How can a small protein grip a site that combines the exposed edge of a β-strand, aromatic side chains and scattered charges? The strand edge offers backbone hydrogen bonds and the rings offer nonpolar surface, while charged groups are costly to bury without a partner. This is the problem posed by the target, an HPr-rel-A system PqqD family peptide chaperone from a Gammaproteobacteria bacterium. All structures and outcomes here are computed, and none comes from a measurement.

Target sequence: MQKMWHCPSYDRFHLREWEDEFFLFDAASGDTHLLNALSMAILSLLKQRRLSVDGLIEKLPEAFGAVESPIKRDQLTGYLQQFEEMGLIVSSRSCD

Starting binder, 89 residues: SKRLVDAIVTATVKRVRGIVTVTYVIRLEDGTVHTVTVVGPYDPAEEDRPIRRLRRLWSPSGEPYARVTVESRLKDPRSTQRVTVEIDD

Modelled complex:
Amino acid sequence: MQKMWHCPSYDRFHLREWEDEFFLFDAASGDTHLLNALSMAILSLLKQRRLSVDGLIEKLPEAFGAVESPIKRDQLTGYLQQFEEMGLIVSSRSCD
Amino acid sequence: SKRLVDAIVTATVKRVRGIVTVTYVIRLEDGTVHTVTVVGPYDPAEEDRPIRRLRRLWSPSGEPYARVTVESRLKDPRSTQRVTVEIDD
């Protein structure tokens, strides 16, 4: 079974962009999160469907619009773990 | 027409797999509390450099209403500072 990630609350977030930073306000928690463009791309993909780390690695270049080297697996896992702790995403296990 | 309010800020730094999260808990003297997080890649050149950043605070209605400059260092997993918050009218 592999770990799958999802952002079910994406549409409740208030997004503002200021001086190359993304401000994400979560009205449910009252928390404000400052995220980079890569973080926002990850969340946007996870809005659409549940994805594993491998699924994200495969799809990020398309969503990001870049063909350069994408985020490494270990760093992506780090973002996902931090996002889960912050309440932005949820994880589950799949019998895929 | 700006109003100044004192606050206590606790900055907590967490690092996981080369990703750093800094959490600022900002306690205004009127009892209002805000949590602001910043997520990004770890940069070892910034380990012992003070990072001072302007942060915006948001009302419960989702509108920015205040500004505060906070400081942290990546090597300090927890720090406390007294700051002045500027409230917009």

In the starting model, the binder's third strand pairs with the target's backbone at T32 and L34. Its first two strands face the target helix spanning D74 to M86, and its fourth lies over the target's sheet near W18 and F23. Each trial alters the baseline, meaning the best design so far, and is compared with it.

## Trial 1: K14M, I19W and V38L

What happens when K14M, I19W and V38L alter the binder's first three strands? The variant scores far below the baseline. In the baseline, K14 forms a salt bridge with target E85, I19 rests against target Q75, G78 and Y79, and V38 touches target L34. The variant cannot be placed reliably on the target, so its contacts are unknown. A lost charge pair and an oversized tryptophan are plausible causes, but neither is isolated.

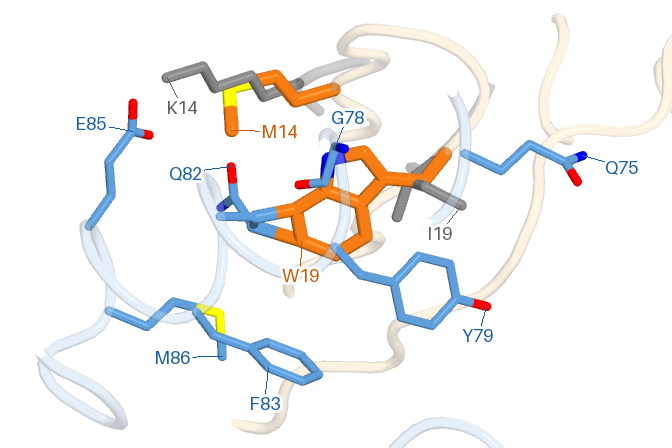
I19W and K14M near target Q75, G78, Y79 and E85, with old side chains in gray, new ones in orange and target residues in blue. These views use one predicted model apiece and draw its polar contacts as dashes; the text goes by what most predictions agree on, which may be fewer bonds.

## Trial 2: R17Y

How does R17Y fare in the loop after the binder's first strand? It is predicted to destabilize the complex. Arginine lies along target D74, T77 and G78, forming a salt bridge with D74 and a hydrogen bond with Q81. Tyrosine touches the same residues but makes neither polar link, which suggests that covering this surface is not enough. A new salt bridge between binder R53 and target E21 does not make up the difference.

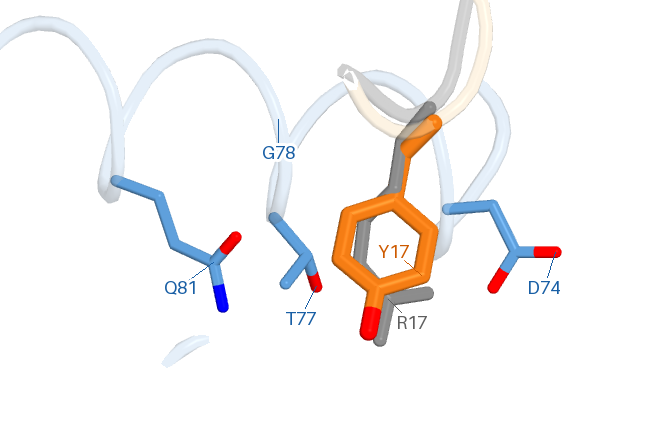
R17Y beside target D74, T77, G78 and Q81.

## Trial 3: V16T, R17G and I19V

What do V16T, R17G and I19V do in and around that loop? Together they score below the baseline. T16 adds a hydrogen bond to target Q82, and V19 keeps the isoleucine's partners. G17, however, loses all of the arginine's steady contacts, and binder T37 loses its hydrogen bond to target H33. The missing arginine probably contributes, though its share cannot be separated.

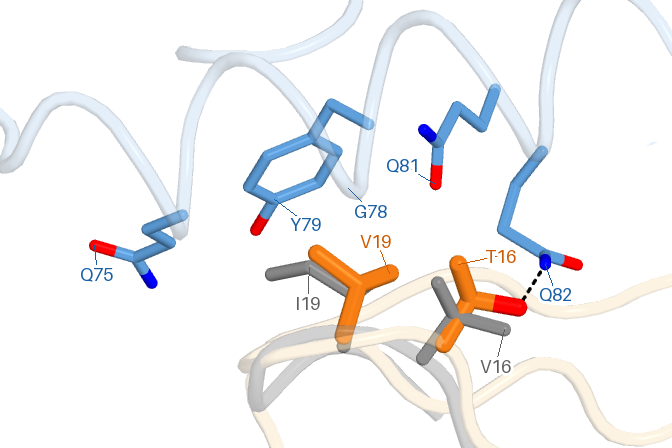
I19V and V16T with target Q75, G78, Y79, Q81 and Q82.

## Trial 4: K14L, R17Y and T35D

How does the binder respond to K14L, R17Y and T35D? It is predicted to bind far more weakly, and no dependable bound arrangement emerges. The substitutions remove the positive partners of target E85 and D74 and put a carboxylate on the third strand, where T35 touches target D31. Poor charge matching is a reasonable inference.

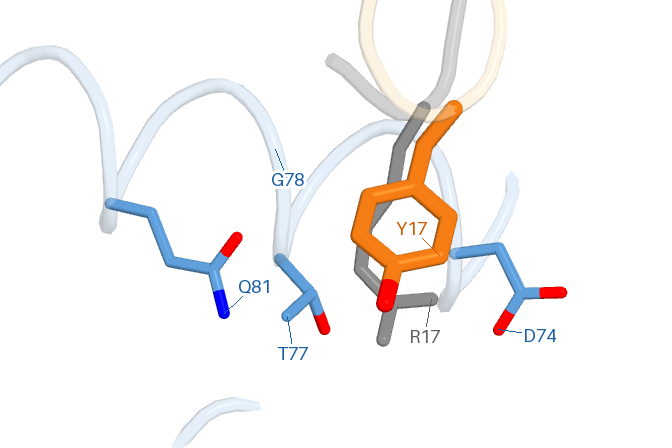
R17Y, one of this trial's substitutions, with target D74, T77, G78 and Q81.

## Trial 5: I19N

What comes of I19N, which puts an amide on the second strand? It scores below the baseline. Asparagine still touches target Y79 and hydrogen-bonds to the backbone of Q75, but the packing against Q75 and G78 is gone. Binder P64 also loses touch with target W18. A glycine leaves a shallow hollow on a helix, and nonpolar filling seems worth more here than a hydrogen bond.

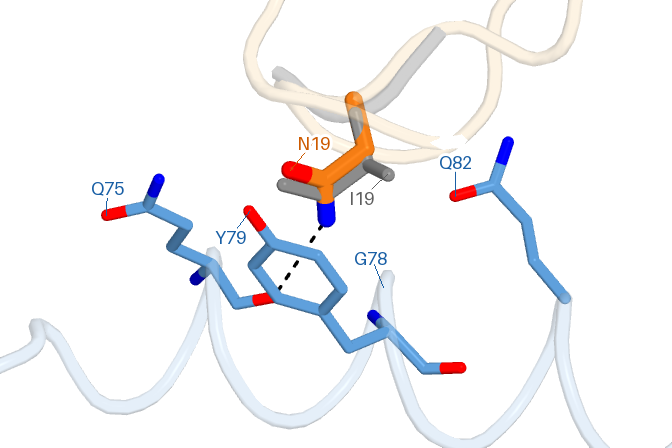
I19N next to target Q75, G78, Y79 and Q82.

## Trial 6: I19L, T37I and P64M

What is the combined effect of I19L, T37I and P64M? They are predicted to destabilize the complex greatly. L19 no longer reaches target Q75. I37 preserves the strand pairing and touches target M86, but lacks the hydroxyl to hydrogen-bond with target H33. In a binder loop, M64 gives up the proline's contact with target W18. Any of these losses could matter.

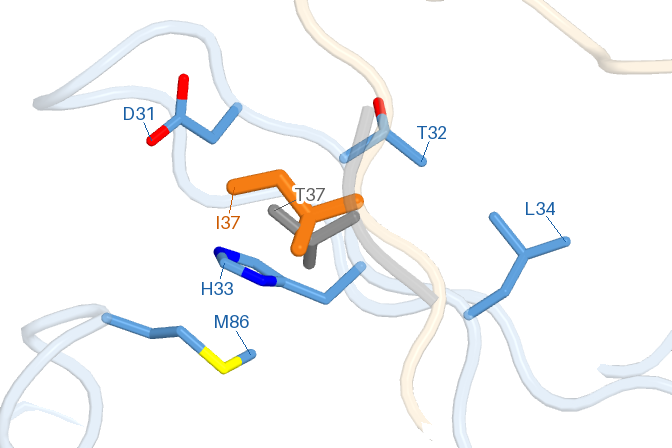
T37I among target D31, T32, H33, L34 and M86.

## Trial 7: I19L

What does I19L do alone? It scores far below the baseline, so it could account for much of the previous result. Leucine keeps target G78 and Y79 but loses Q75, while binder V16 parts from target Q82 and binder V39 from target L35. Leucine is an isomer of isoleucine that branches one carbon farther from the backbone, so the cause is probably shape, with a local misfit disturbing nearby packing.

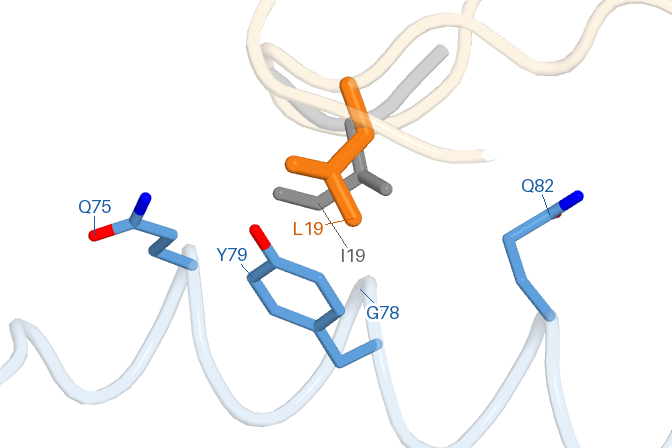
I19L beside target Q75, G78, Y79 and Q82.

## Trial 8: T35Y

How does the third strand take T35Y? The variant scores about level with the baseline and is not kept. The backbone hydrogen bond to target T32 survives, while the packing against target D31 disappears. Elsewhere, binder R56 gains target F23 and binder V16 loses target Q82. Position 35 appears to contribute mainly through its backbone.

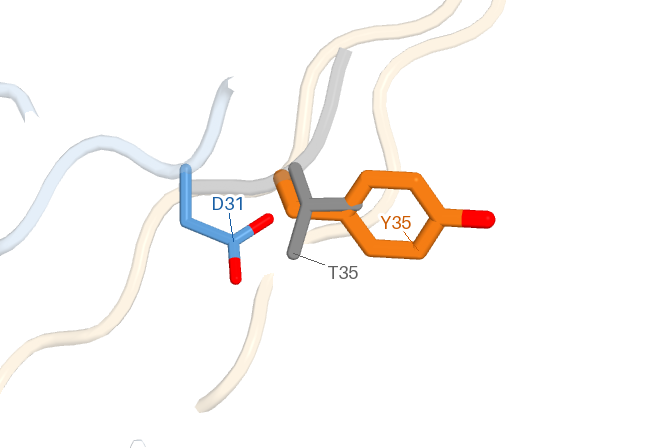
T35Y near target D31.

## Trial 9: K14T, V36Q and V39W

What follows from K14T on the first strand with V36Q and V39W on the third? The variant is predicted to bind more weakly. W39 keeps the valine's partners and adds target H33, Q82 and F83, and Q36 settles against target T32. However, T14 loses the salt bridge to target E85, and binder T37 no longer hydrogen-bonds to H33. The lost charge or crowding by tryptophan may outweigh the wider contact.

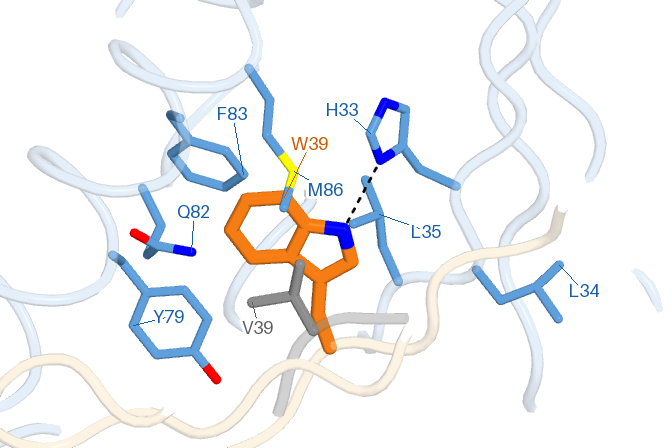
V39W among target H33, L35, Y79, Q82, F83 and M86.

## Trial 10: R17T

Where does the loop substitution R17T leave the design? It scores below the baseline. The short, neutral threonine touches only target D74, with no salt bridge and no hydrogen bond to target Q81. Together with R17Y, this suggests that the position benefits from both reach and positive charge.

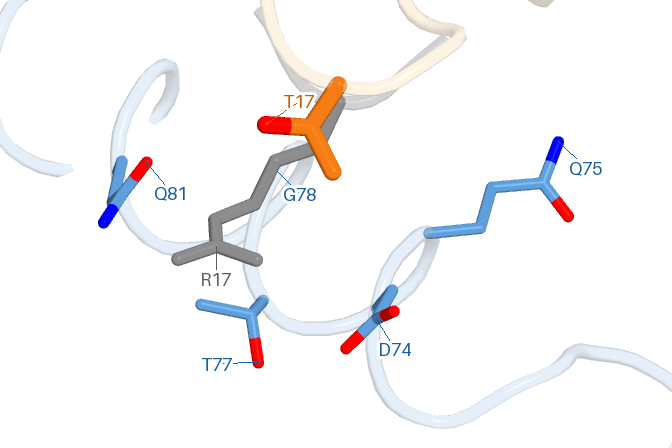
R17T with target D74, Q75, T77, G78 and Q81.

## Trial 11: K14V, I19T and R56Y

How do K14V, I19T and R56Y act together? They are predicted to destabilize the complex. On the fourth strand, Y56 keeps target W18 and adds F23, but V14 loses target E85 and T19 loses target Q75. Threonine branches like isoleucine yet is smaller and more polar. Losses along the target helix may exceed any gain from the new ring.

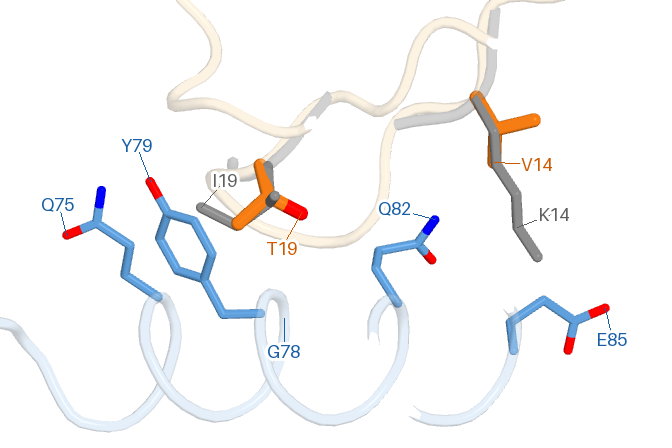
I19T and K14V facing target Q75, G78, Y79, Q82 and E85.

## Trial 12: K14R

What if K14R exchanges one positive side chain for another? Predicted binding is essentially unchanged, and lysine stays. Arginine only grazes target Q82 and E85, without the lysine's salt bridge. That bridge may therefore be dispensable when a positive charge remains nearby, which is a reason not to blame earlier combined results on position 14 alone.

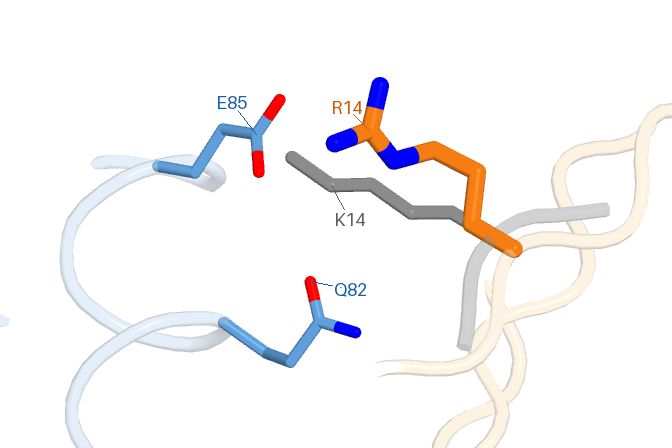
K14R near target Q82 and E85.

## Trial 13: W58F

What does W58F bring to the fourth strand? It is predicted to stabilize the complex and enters the baseline. Phenylalanine retains target R16, F23, F25 and T32 and also meets W18, although binder V16 slips from target Q82. The smaller ring seems to sit better among the aromatic side chains of the target's sheet.

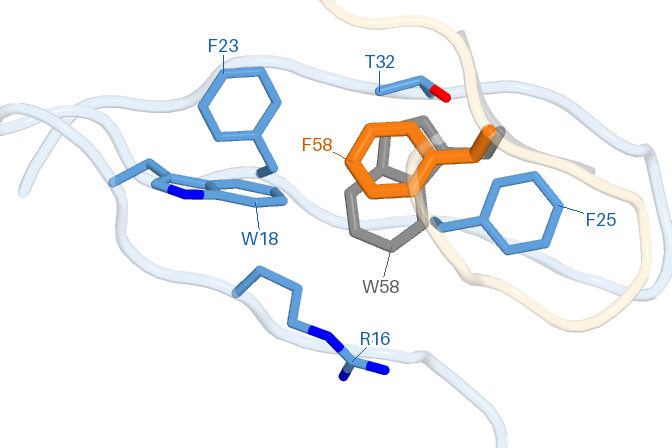
W58F among target R16, W18, F23, F25 and T32.

## Trial 14: V39I

How does V39I, one extra carbon on the third strand, affect the design? The variant is predicted to bind more tightly, and V39I is carried forward with W58F. The backbone hydrogen bond to target L34 and the contact with Y79 remain, while the side chain trades target L35 and M86 for Q82 and F83. Isoleucine probably fills the space against the helix better while keeping the β-branching that suits a strand.

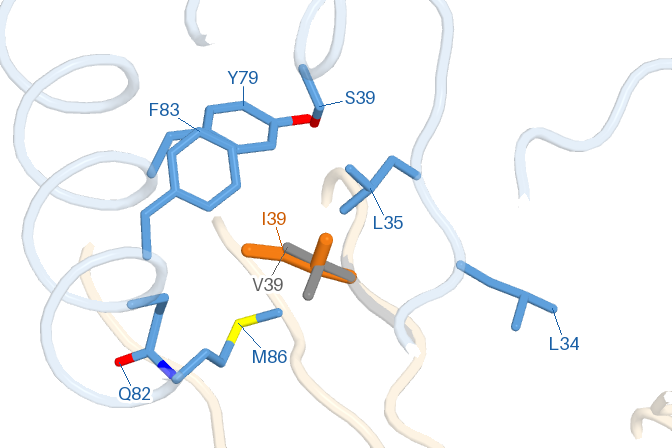
V39I with target L34, L35, Y79, Q82, F83 and M86.

## Trial 15: S61G

What results from S61G in the loop after the fourth strand? It scores below the baseline. Both serine and glycine merely brush target H14. Farther away, binder R17 loses its hydrogen bond to target Q81, while other contacts with the helix appear. The contacts give no clear explanation, though glycine may loosen the loop.

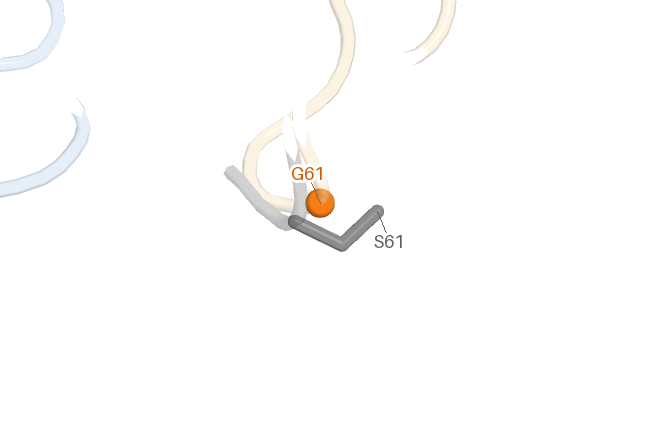
S61G, with no target residue near enough to be drawn.

## Trial 16: V16Q

What difference does V16Q make on the first strand? The variant scores on a par with the baseline, and valine is retained. In this baseline, valine only skims target G78, Q81 and Q82, whereas glutamine hydrogen-bonds to Q81. Such a bond may do little more than replace bonds to water.

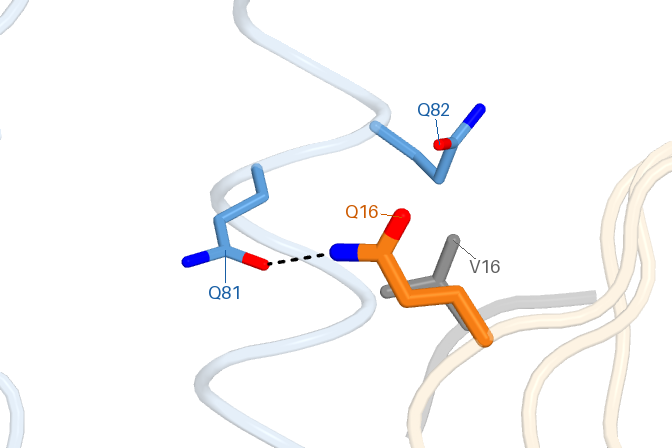
V16Q beside target Q81 and Q82.

## Trial 17: L4T, R55L and R67E

What happens with L4T, R55L and R67E, on the first, fourth and fifth strands? The variant scores above the baseline and replaces it. Positions 4 and 67 make no lasting target contact before or after. R55 forms a salt bridge with target E21 and leans on L34, whereas L55 has only glancing contact with target F23 and L34. Binder R53 pairs with E21 in the resulting model. The contacts do not explain the gain, and no single substitution can be credited.

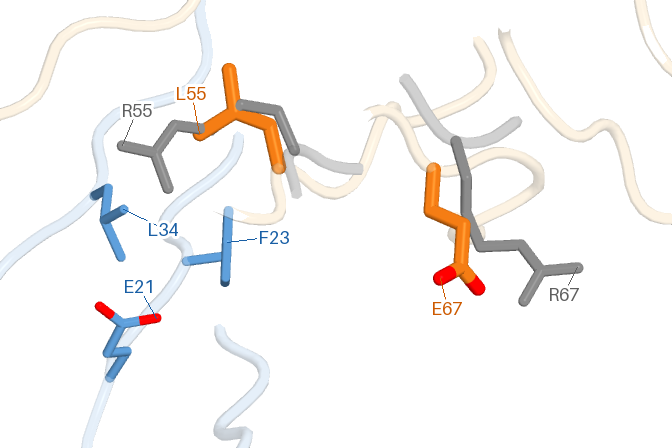
R55L and R67E with target E21, F23 and L34.

## The best design

Which design leads overall? The one carrying L4T, V39I, R55L, W58F and R67E scores far above the start, and its interface is predicted with confidence.

Final sequence: SKRTVDAIVTATVKRVRGIVTVTYVIRLEDGTVHTVTVIGPYDPAEEDRPIRRLLRLFSPSGEPYAEVTVESRLKDPRSTQRVTVEIDD

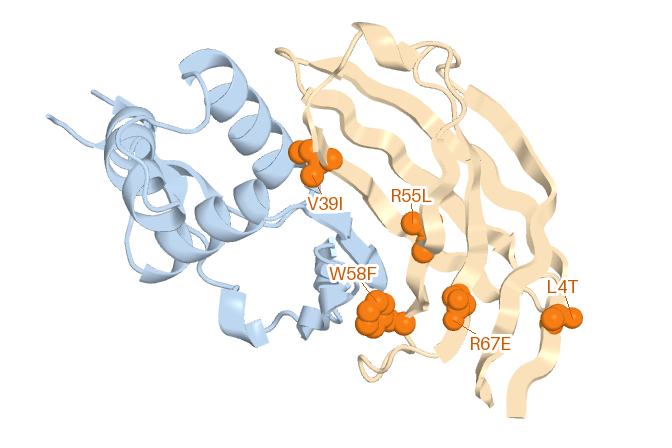
The whole final complex, with the target in pale blue, the binder in pale orange and side chains that differ from the start as orange spheres.

## What does this target want from a binder?

The predictions favor a central strand whose backbone, at binder positions 35, 37 and 39, pairs with target T32 and L34. Position 35 accepts threonine or tyrosine, T37 offers a hydroxyl to target H33, and position 39 does best with isoleucine against target Y79, Q82 and F83.

Along the target helix, they favor a long, positive arginine at binder position 17 for target D74 and Q81, and isoleucine at 19 over target Q75, G78 and Y79. Binder T21 hydrogen-bonds to target Q82, and either lysine or arginine serves at 14. Over the target's sheet, phenylalanine is preferred to tryptophan at binder position 58, with R56 and P64 helping to cover target W18.

The predictions argue against leucine or asparagine at 19, neutral replacements for R17 and glycine at 61. Tryptophan at 19 or 39, a neutral residue at 14 and an acid at 35 also call for caution, though these appear only alongside other substitutions.